# Minibinder design against a TerB family tellurite resistance protein from Bacteroidales

Target sequence: MNLDLSYKEKIAILYAIKCMMAADGTVVSQEMDLLNKICSMMHVGQNEFNQALEMQNETAVHILKDMSQDKRNLLAYFLQDMARVDGHIDDRERMYFLKLNEALKFTNLHNI

Starting binder: DLDEDIEELEELLKRIARMFPRMMKDISSDKDGKKFLKLIVKKIKSKDEKSVKTAQIYAFFFFTNNGADPEDLEELFRLFTEAIKIMRRIRERQ

Structure prediction before any mutation:
């Protein structure tokens, strides 16, 4: 997957993913495996994931809003994969995703 | 049973925090890794559910990517999962 993500765009995407993981009830090992796969696809690792912890929400949302539609849809794809990993979506995960969709206007959504 | 849940949570969080120094001895790490884990321990001690979930995510990612023993990772997962379940029970009773 080659969308020429900038370094700061990668950090902001990781920020959104960790927020969704932290929103639901219990983090499962399958979510951790998927997170590592996403990091590999973006060519990032521990240093970048640690930077996402320190990123402020407003900064992350600003970066995500400035991304092209294809990049925002990549984020939506990652979030939907994360939500599917355990077969159902917690209400808190759903609320976080809907909030992001209001801000980012994803165009590749299926049922959530 | 609220008092039992609070006591059990305290013990679980102490066990998690004690695992970190032990697991650090078994992996290759630097000064930045030790500083980062102090931040994670602070999040655990906050007893805030969202903070503890964040700590779980970050501790797992850190130790997995630094070659921690799979048995330690599995035990750490069990402790975090149980702690979060207890935190939910306490929240629901309030």

All structures and binding outcomes here were computed, not measured.

## 1. Q56I and T64L

The first variant replaced Q to I at position 56 and T to L at position 64, both in binder helix 3. Q56 had grazed target V27, and T64 had no consistent contact. The modelled interface deteriorated sharply, so the starting binder remained the working design. No reliable pose emerged, and these marginal contacts did not explain why.

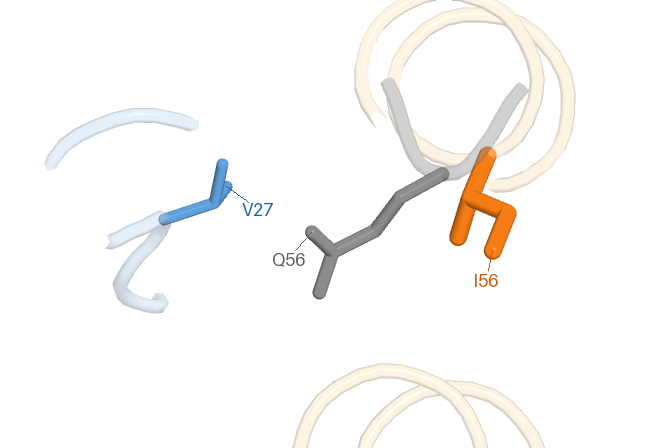
Q56I near target V27, with the old side chain gray, the new one orange and target residues blue. In every panel, a dashed line is a polar contact in that particular model; some don't hold up in repeat predictions, and the text doesn't count them.

## 2. Y58V and R88L

The replacements were Y to V at position 58 and R to L at position 88. Y58 had packed against target F49 and L53 and hydrogen-bonded to their backbone. R88, in helix 4, had rested on target G25, near the similarly charged R92.

The pair was predicted to diminish binding greatly and was dropped. The binder could not be placed confidently, perhaps because valine was too short to fill the ring's space.

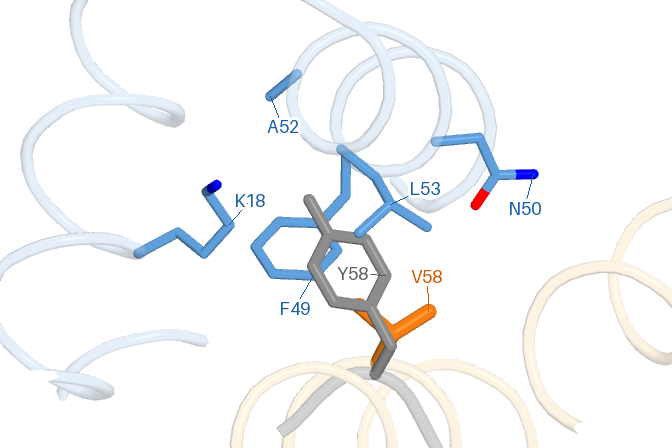
Y58V with target K18, F49, N50, A52 and L53.

## 3. K53E and N66Q

Helix 3 received K to E at position 53 and N to Q at position 66. K53 had lain against target A22 and G25, near R92, and hydrogen-bonded to the D24 backbone. N66 had no regular partner.

This variant badly underperformed in silico and was discarded, with no dependable pose. Glutamate might have suited target R92, but it cannot donate a hydrogen bond to a backbone carbonyl as lysine can, a possible cause.

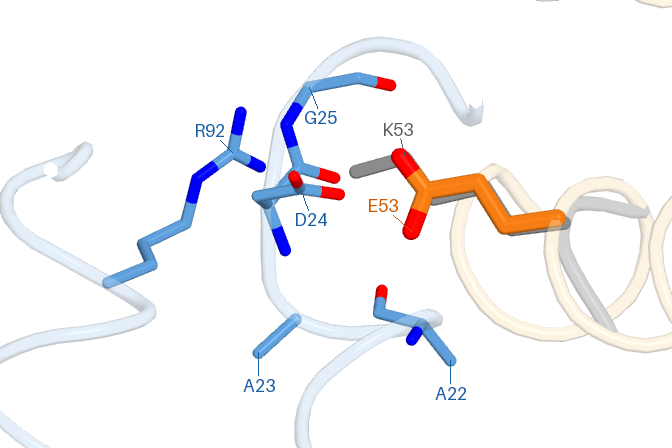
K53E, laid onto the earlier design's pose, with target A22, A23, D24, G25 and R92.

## 4. F36R and Y58L

Here the changes were F to R at position 36, in helix 2, and Y to L at position 58. F36 had contacted target N50 and L53, while Y58 had engaged target F49 and L53.

A much weaker binder was expected, and neither replacement was kept. No convincing complex formed. Removing both rings and introducing a charge probably spoiled the cover over target L53.

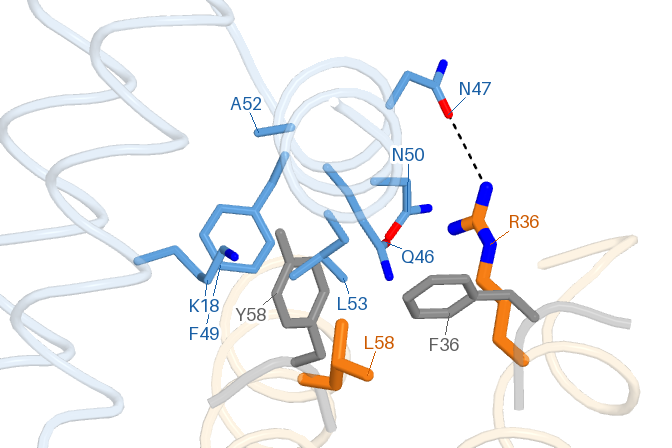
Y58L and F36R around target F49, N50 and L53.

## 5. I40E and N66T

This variant combined I to E at position 40 with N to T at position 66. I40, in helix 2, had brushed target L53, and N66 had no lasting contact.

The modelled interface deteriorated, and the working design stood. The pose was uncertain; a carboxylate may have been unwelcome beside the target's leucine.

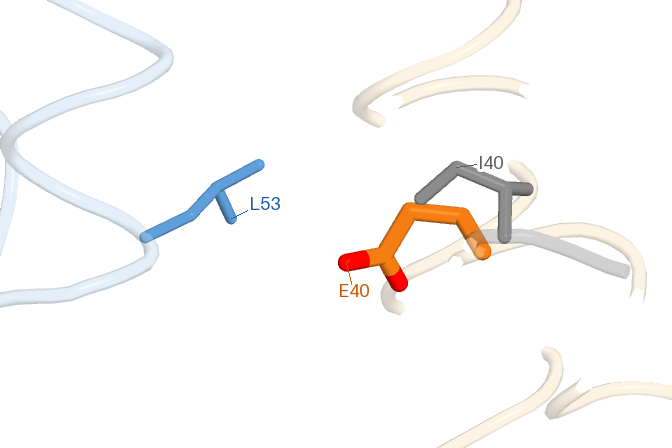
I40E beside target L53.

## 6. Y58F and F62S

Helix 3 took Y to F at position 58 and F to S at position 62. Y58 had provided packing and backbone hydrogen bonds at target F49 and L53, and F62 had leaned on target Q46.

The combination underperformed in silico and was set aside. It gave no trustworthy pose. A hydroxyl and a neighboring ring had gone together, so neither loss could be blamed alone.

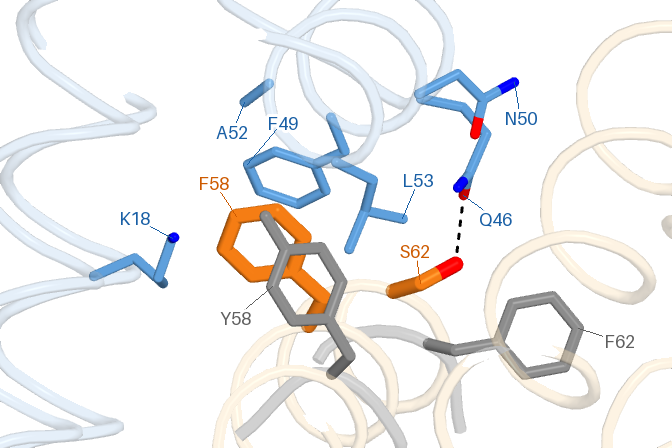
Y58F and F62S near target Q46, F49 and L53.

## 7. D32E and F61L

The replacements were D to E at position 32 and F to L at position 61. D32, in helix 2, had no stable contact. F61, in helix 3, had sat among target M32, L35, N36, C39, Q46 and F49.

The pair was predicted to boost binding and became the working design. E32 just reached target N50, and L61 retained contact with target M32, L35, N36 and F49. Binder F36 gained target F49, I40 settled on L53, and K53 bonded to the G25 backbone, while binder I57 and Y58 lost packing and a hydrogen bond, respectively, at F49. The smaller leucine may have let the helices seat better, though its effect was not isolated.

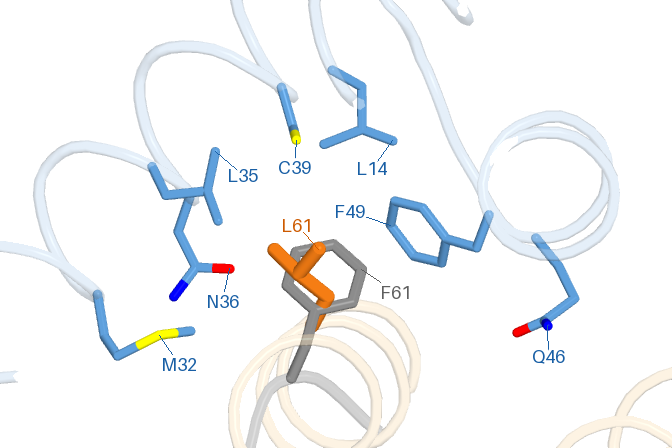
F61L among target M32, L35, N36, C39 and F49.

## 8. F60K and F62Y

Next came F to K at position 60 and F to Y at position 62. The helix 3 rings had touched target M32 and Q46, respectively.

The variant fell far short in silico and was rejected. The binder adopted a different pose, with K60 skimming target M1 and L3 and Y62 against target M41. Lysine was probably a poor partner for the nonpolar M32 at the original site.

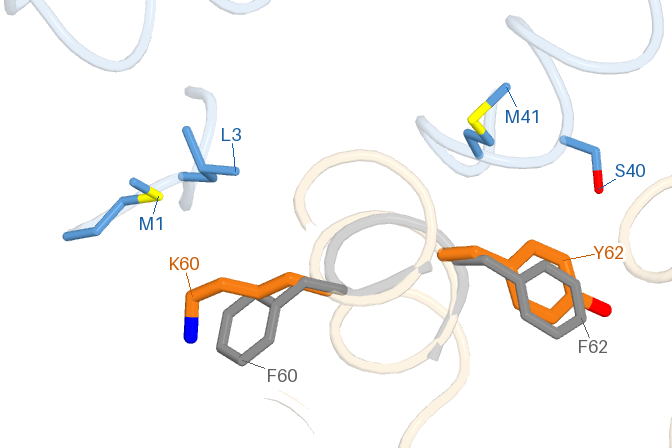
F62Y and F60K with target M1, L3, S40 and M41, the old binder laid onto the new pose.

## 9. N65Q and T81N

This variant carried N to Q at position 65 and T to N at position 81. N65, in helix 3, had rested on target F49, and T81, in helix 4, had lightly touched target T26 and V27.

The modelled interface improved, and both replacements entered the working design. Q65 kept target F49 and hydrogen-bonded to the V44 backbone; N81 packed against target T26 and bonded to the V27 backbone. Binder Q56 and K85 also met target V27 and T26, respectively. The amides apparently had the reach to satisfy backbone groups in separate target loops.

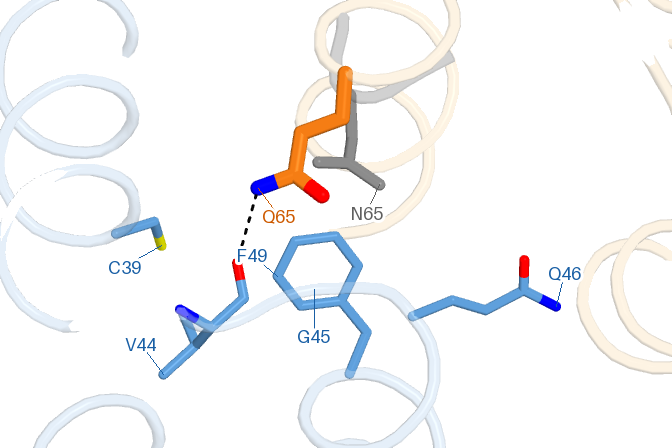
N65Q with target C39, V44, G45, Q46 and F49.

## 10. F36H and I57V

The changes were F to H at position 36 and I to V at position 57. F36 had covered target F49, N50 and L53, and I57, in helix 3, had nestled among target K18, M21, V27 and M32.

Predicted binding diminished steeply, and the variant was abandoned. No credible pose remained. A more polar ring and a shorter side chain plausibly weakened the hydrophobic packing.

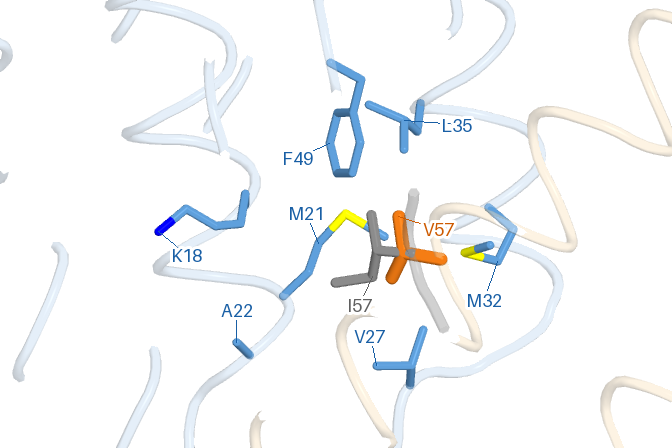
I57V among target K18, M21, V27 and M32.

## 11. I57H and L61F

I to H at position 57 was paired with L to F at position 61, restoring the original ring. I57 had contacted target K18, M21, V27 and M32, and L61 had met target M32, L35, N36, C39 and F49.

The variant was expected to be a far weaker binder and was not retained. Its placement was unreliable. Since F61 had been compatible with the starting pose, histidine in a largely nonpolar site was the likelier problem.

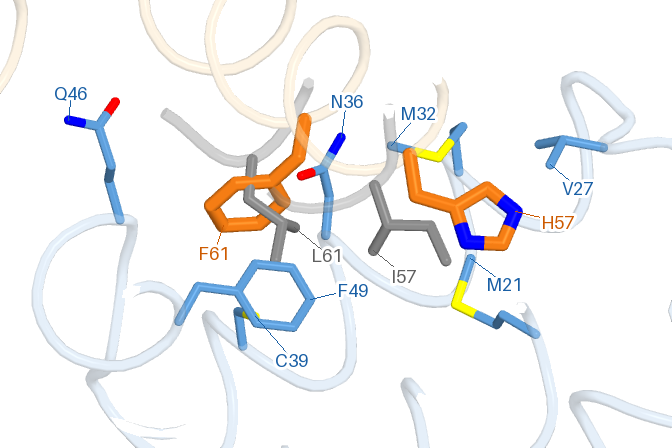
L61F and I57H near target M21, V27, M32 and F49.

## 12. I40V and Q56R

The replacements were I to V at position 40 and Q to R at position 56. I40 had packed against target L53, and Q56 against target V27.

The modelled interface deteriorated markedly, leaving the working design unchanged. V40 hardly reached target L53. R56 kept target V27 and bonded to the G25 backbone, but binder K53 lost its backbone bonds to target D24 and G25, and binder I57 lost V27. Arginine may have displaced lysine from the loop while valine loosened the other flank.

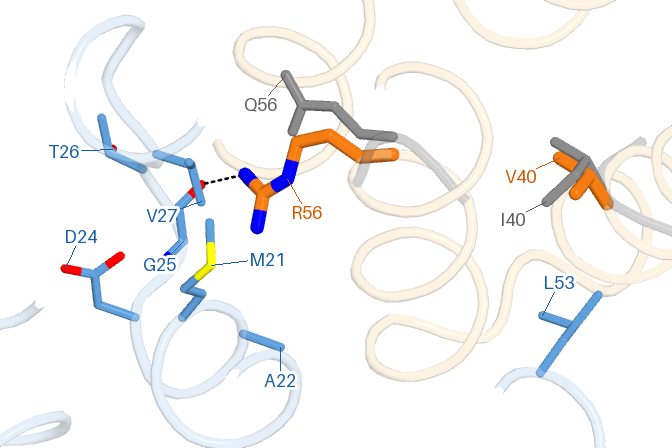
Q56R and I40V with target D24, G25, V27 and L53.

## 13. Y58F, F60I and R88Q

This variant joined Y to F at position 58, F to I at position 60 and R to Q at position 88. Y58 had by then lain against target L14, K18, A52 and L53. F60 had touched target M32, and R88 had sat near target R92.

It outperformed the working design in silico and succeeded it. F58 added target F49 to its contacts, I60 kept M32, and Q88 hydrogen-bonded to the target's G25 backbone. Binder E32 bonded to target N50, and binder L39 reached target E54. Neither position 88 nor binder K53 still placed a positive charge close to R92, which may have helped. Y58 had already lost its backbone bonds, perhaps making its hydroxyl more dispensable than in variant 6.

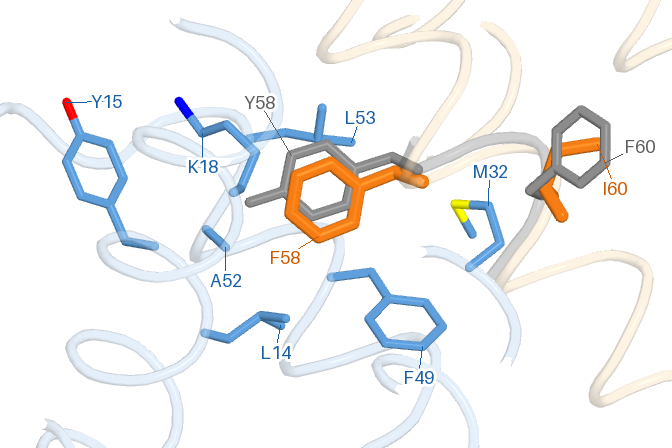
Y58F and F60I with target L14, K18, M32, F49, A52 and L53.

## 14. G33L and T54D

The changes were G to L at position 33 and T to D at position 54. G33, in helix 2, had grazed target Q46, and T54, in helix 3, had rested on target K18.

Predicted binding held about level, and neither was adopted. L33 still only brushed Q46, while D54 added a salt bridge to K18. The cost of stripping water from the charges may have offset their attraction.

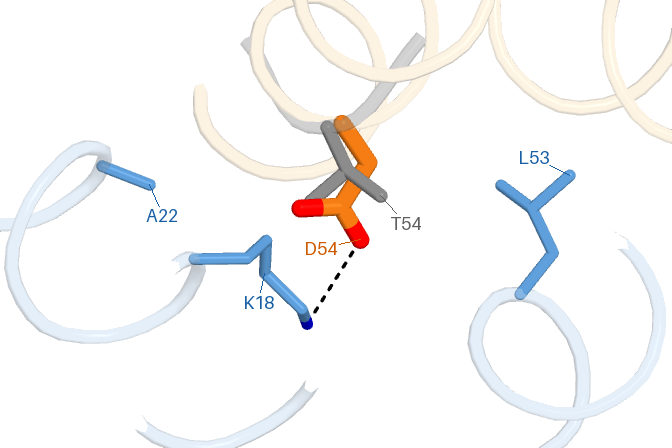
T54D with target K18, A22 and L53.

## 15. V41I and F62S

V to I at position 41 accompanied F to S at position 62. V41, in helix 2, had no persistent contact, and F62 had packed against target Q46 and F49.

The modelled interface was essentially as good as before, so the working design stayed. I41 found no partner, while S62 hydrogen-bonded to Q46 and still touched F49. Binder E32 and F36 gained target N47 and Q46, respectively, possibly compensating for the missing ring.

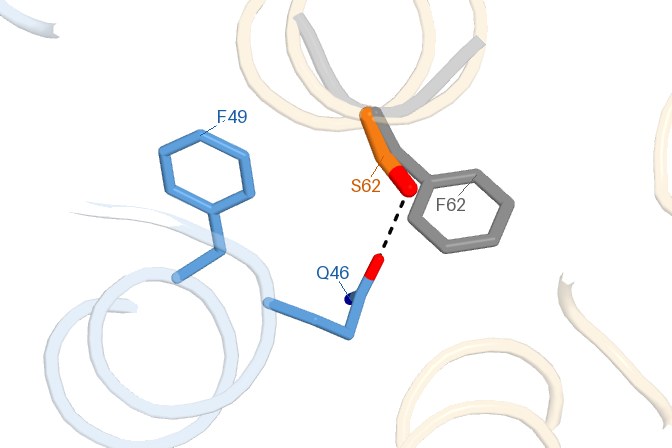
F62S with target Q46 and F49.

## 16. D3E and F62S

This variant paired D to E at position 3 with F to S at position 62. D3, in helix 1, had no consistent contact, and F62 had met target Q46 and F49.

It roughly matched the working design in silico and was not carried forward. E3 stayed out of contact, and the changes around S62 repeated those of variant 15. Serine thus seemed tolerable in this background, even alongside F58, unlike in variant 6.

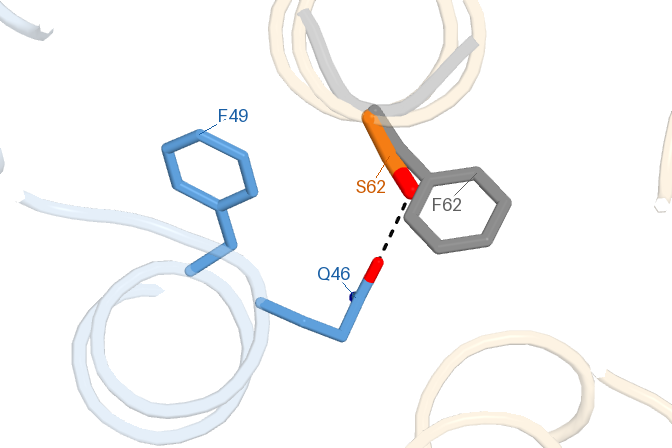
F62S beside target Q46 and F49.

## The best design and what the predictions favored

Variant 13 was best overall, with a confidently modelled interface and far stronger predicted binding than the start. It carried D32E, Y58F, F60I, F61L, N65Q, T81N and R88Q.

Final binder: DLDEDIEELEELLKRIARMFPRMMKDISSDKEGKKFLKLIVKKIKSKDEKSVKTAQIFAILFFTQNGADPEDLEELFRLFNEAIKIMQRIRERQ

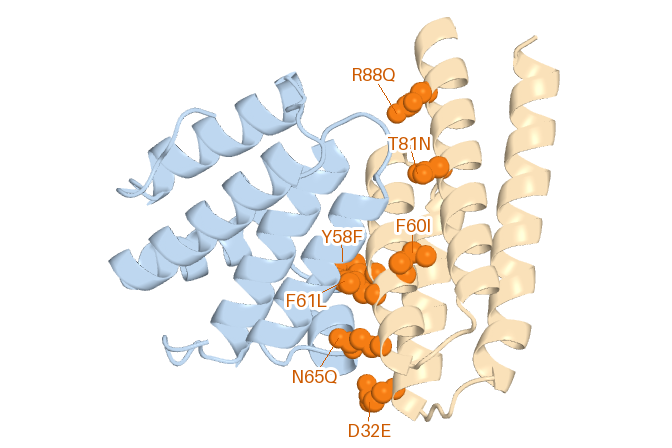
The final complex, with the target pale blue, the binder pale orange and side chains differing from the start as orange spheres.

Replacements were always tested together, so individual preferences remained inferences. The predictions favored a hydrophobic center on binder helix 3: isoleucine at 57 against target M21, V27 and M32, a ring at 58 beside F49 and L53, a nonpolar residue at 60 on M32, and leucine at 61 among M32, L35 and F49. Binder F36, L39 and I40 covered target L53, and binder F77 covered V27 and V28.

Around this center, they favored hydrogen-bonding side chains that reached the target's backbone: binder K53 to A22 and G25, Q65 to V44, N81 to V27 and Q88 to G25. Position 62 accepted phenylalanine or, in the best design, serine, and a salt bridge to target K18 brought no evident gain.

The predictions argued against charged or polar residues at binder positions 36, 40, 57 and 60, and against shortening 40 or 57 or removing the ring at 58. They also disfavored disturbing binder K53's hold on the target loop around G25, whether by reversing its charge or by placing arginine nearby at 56.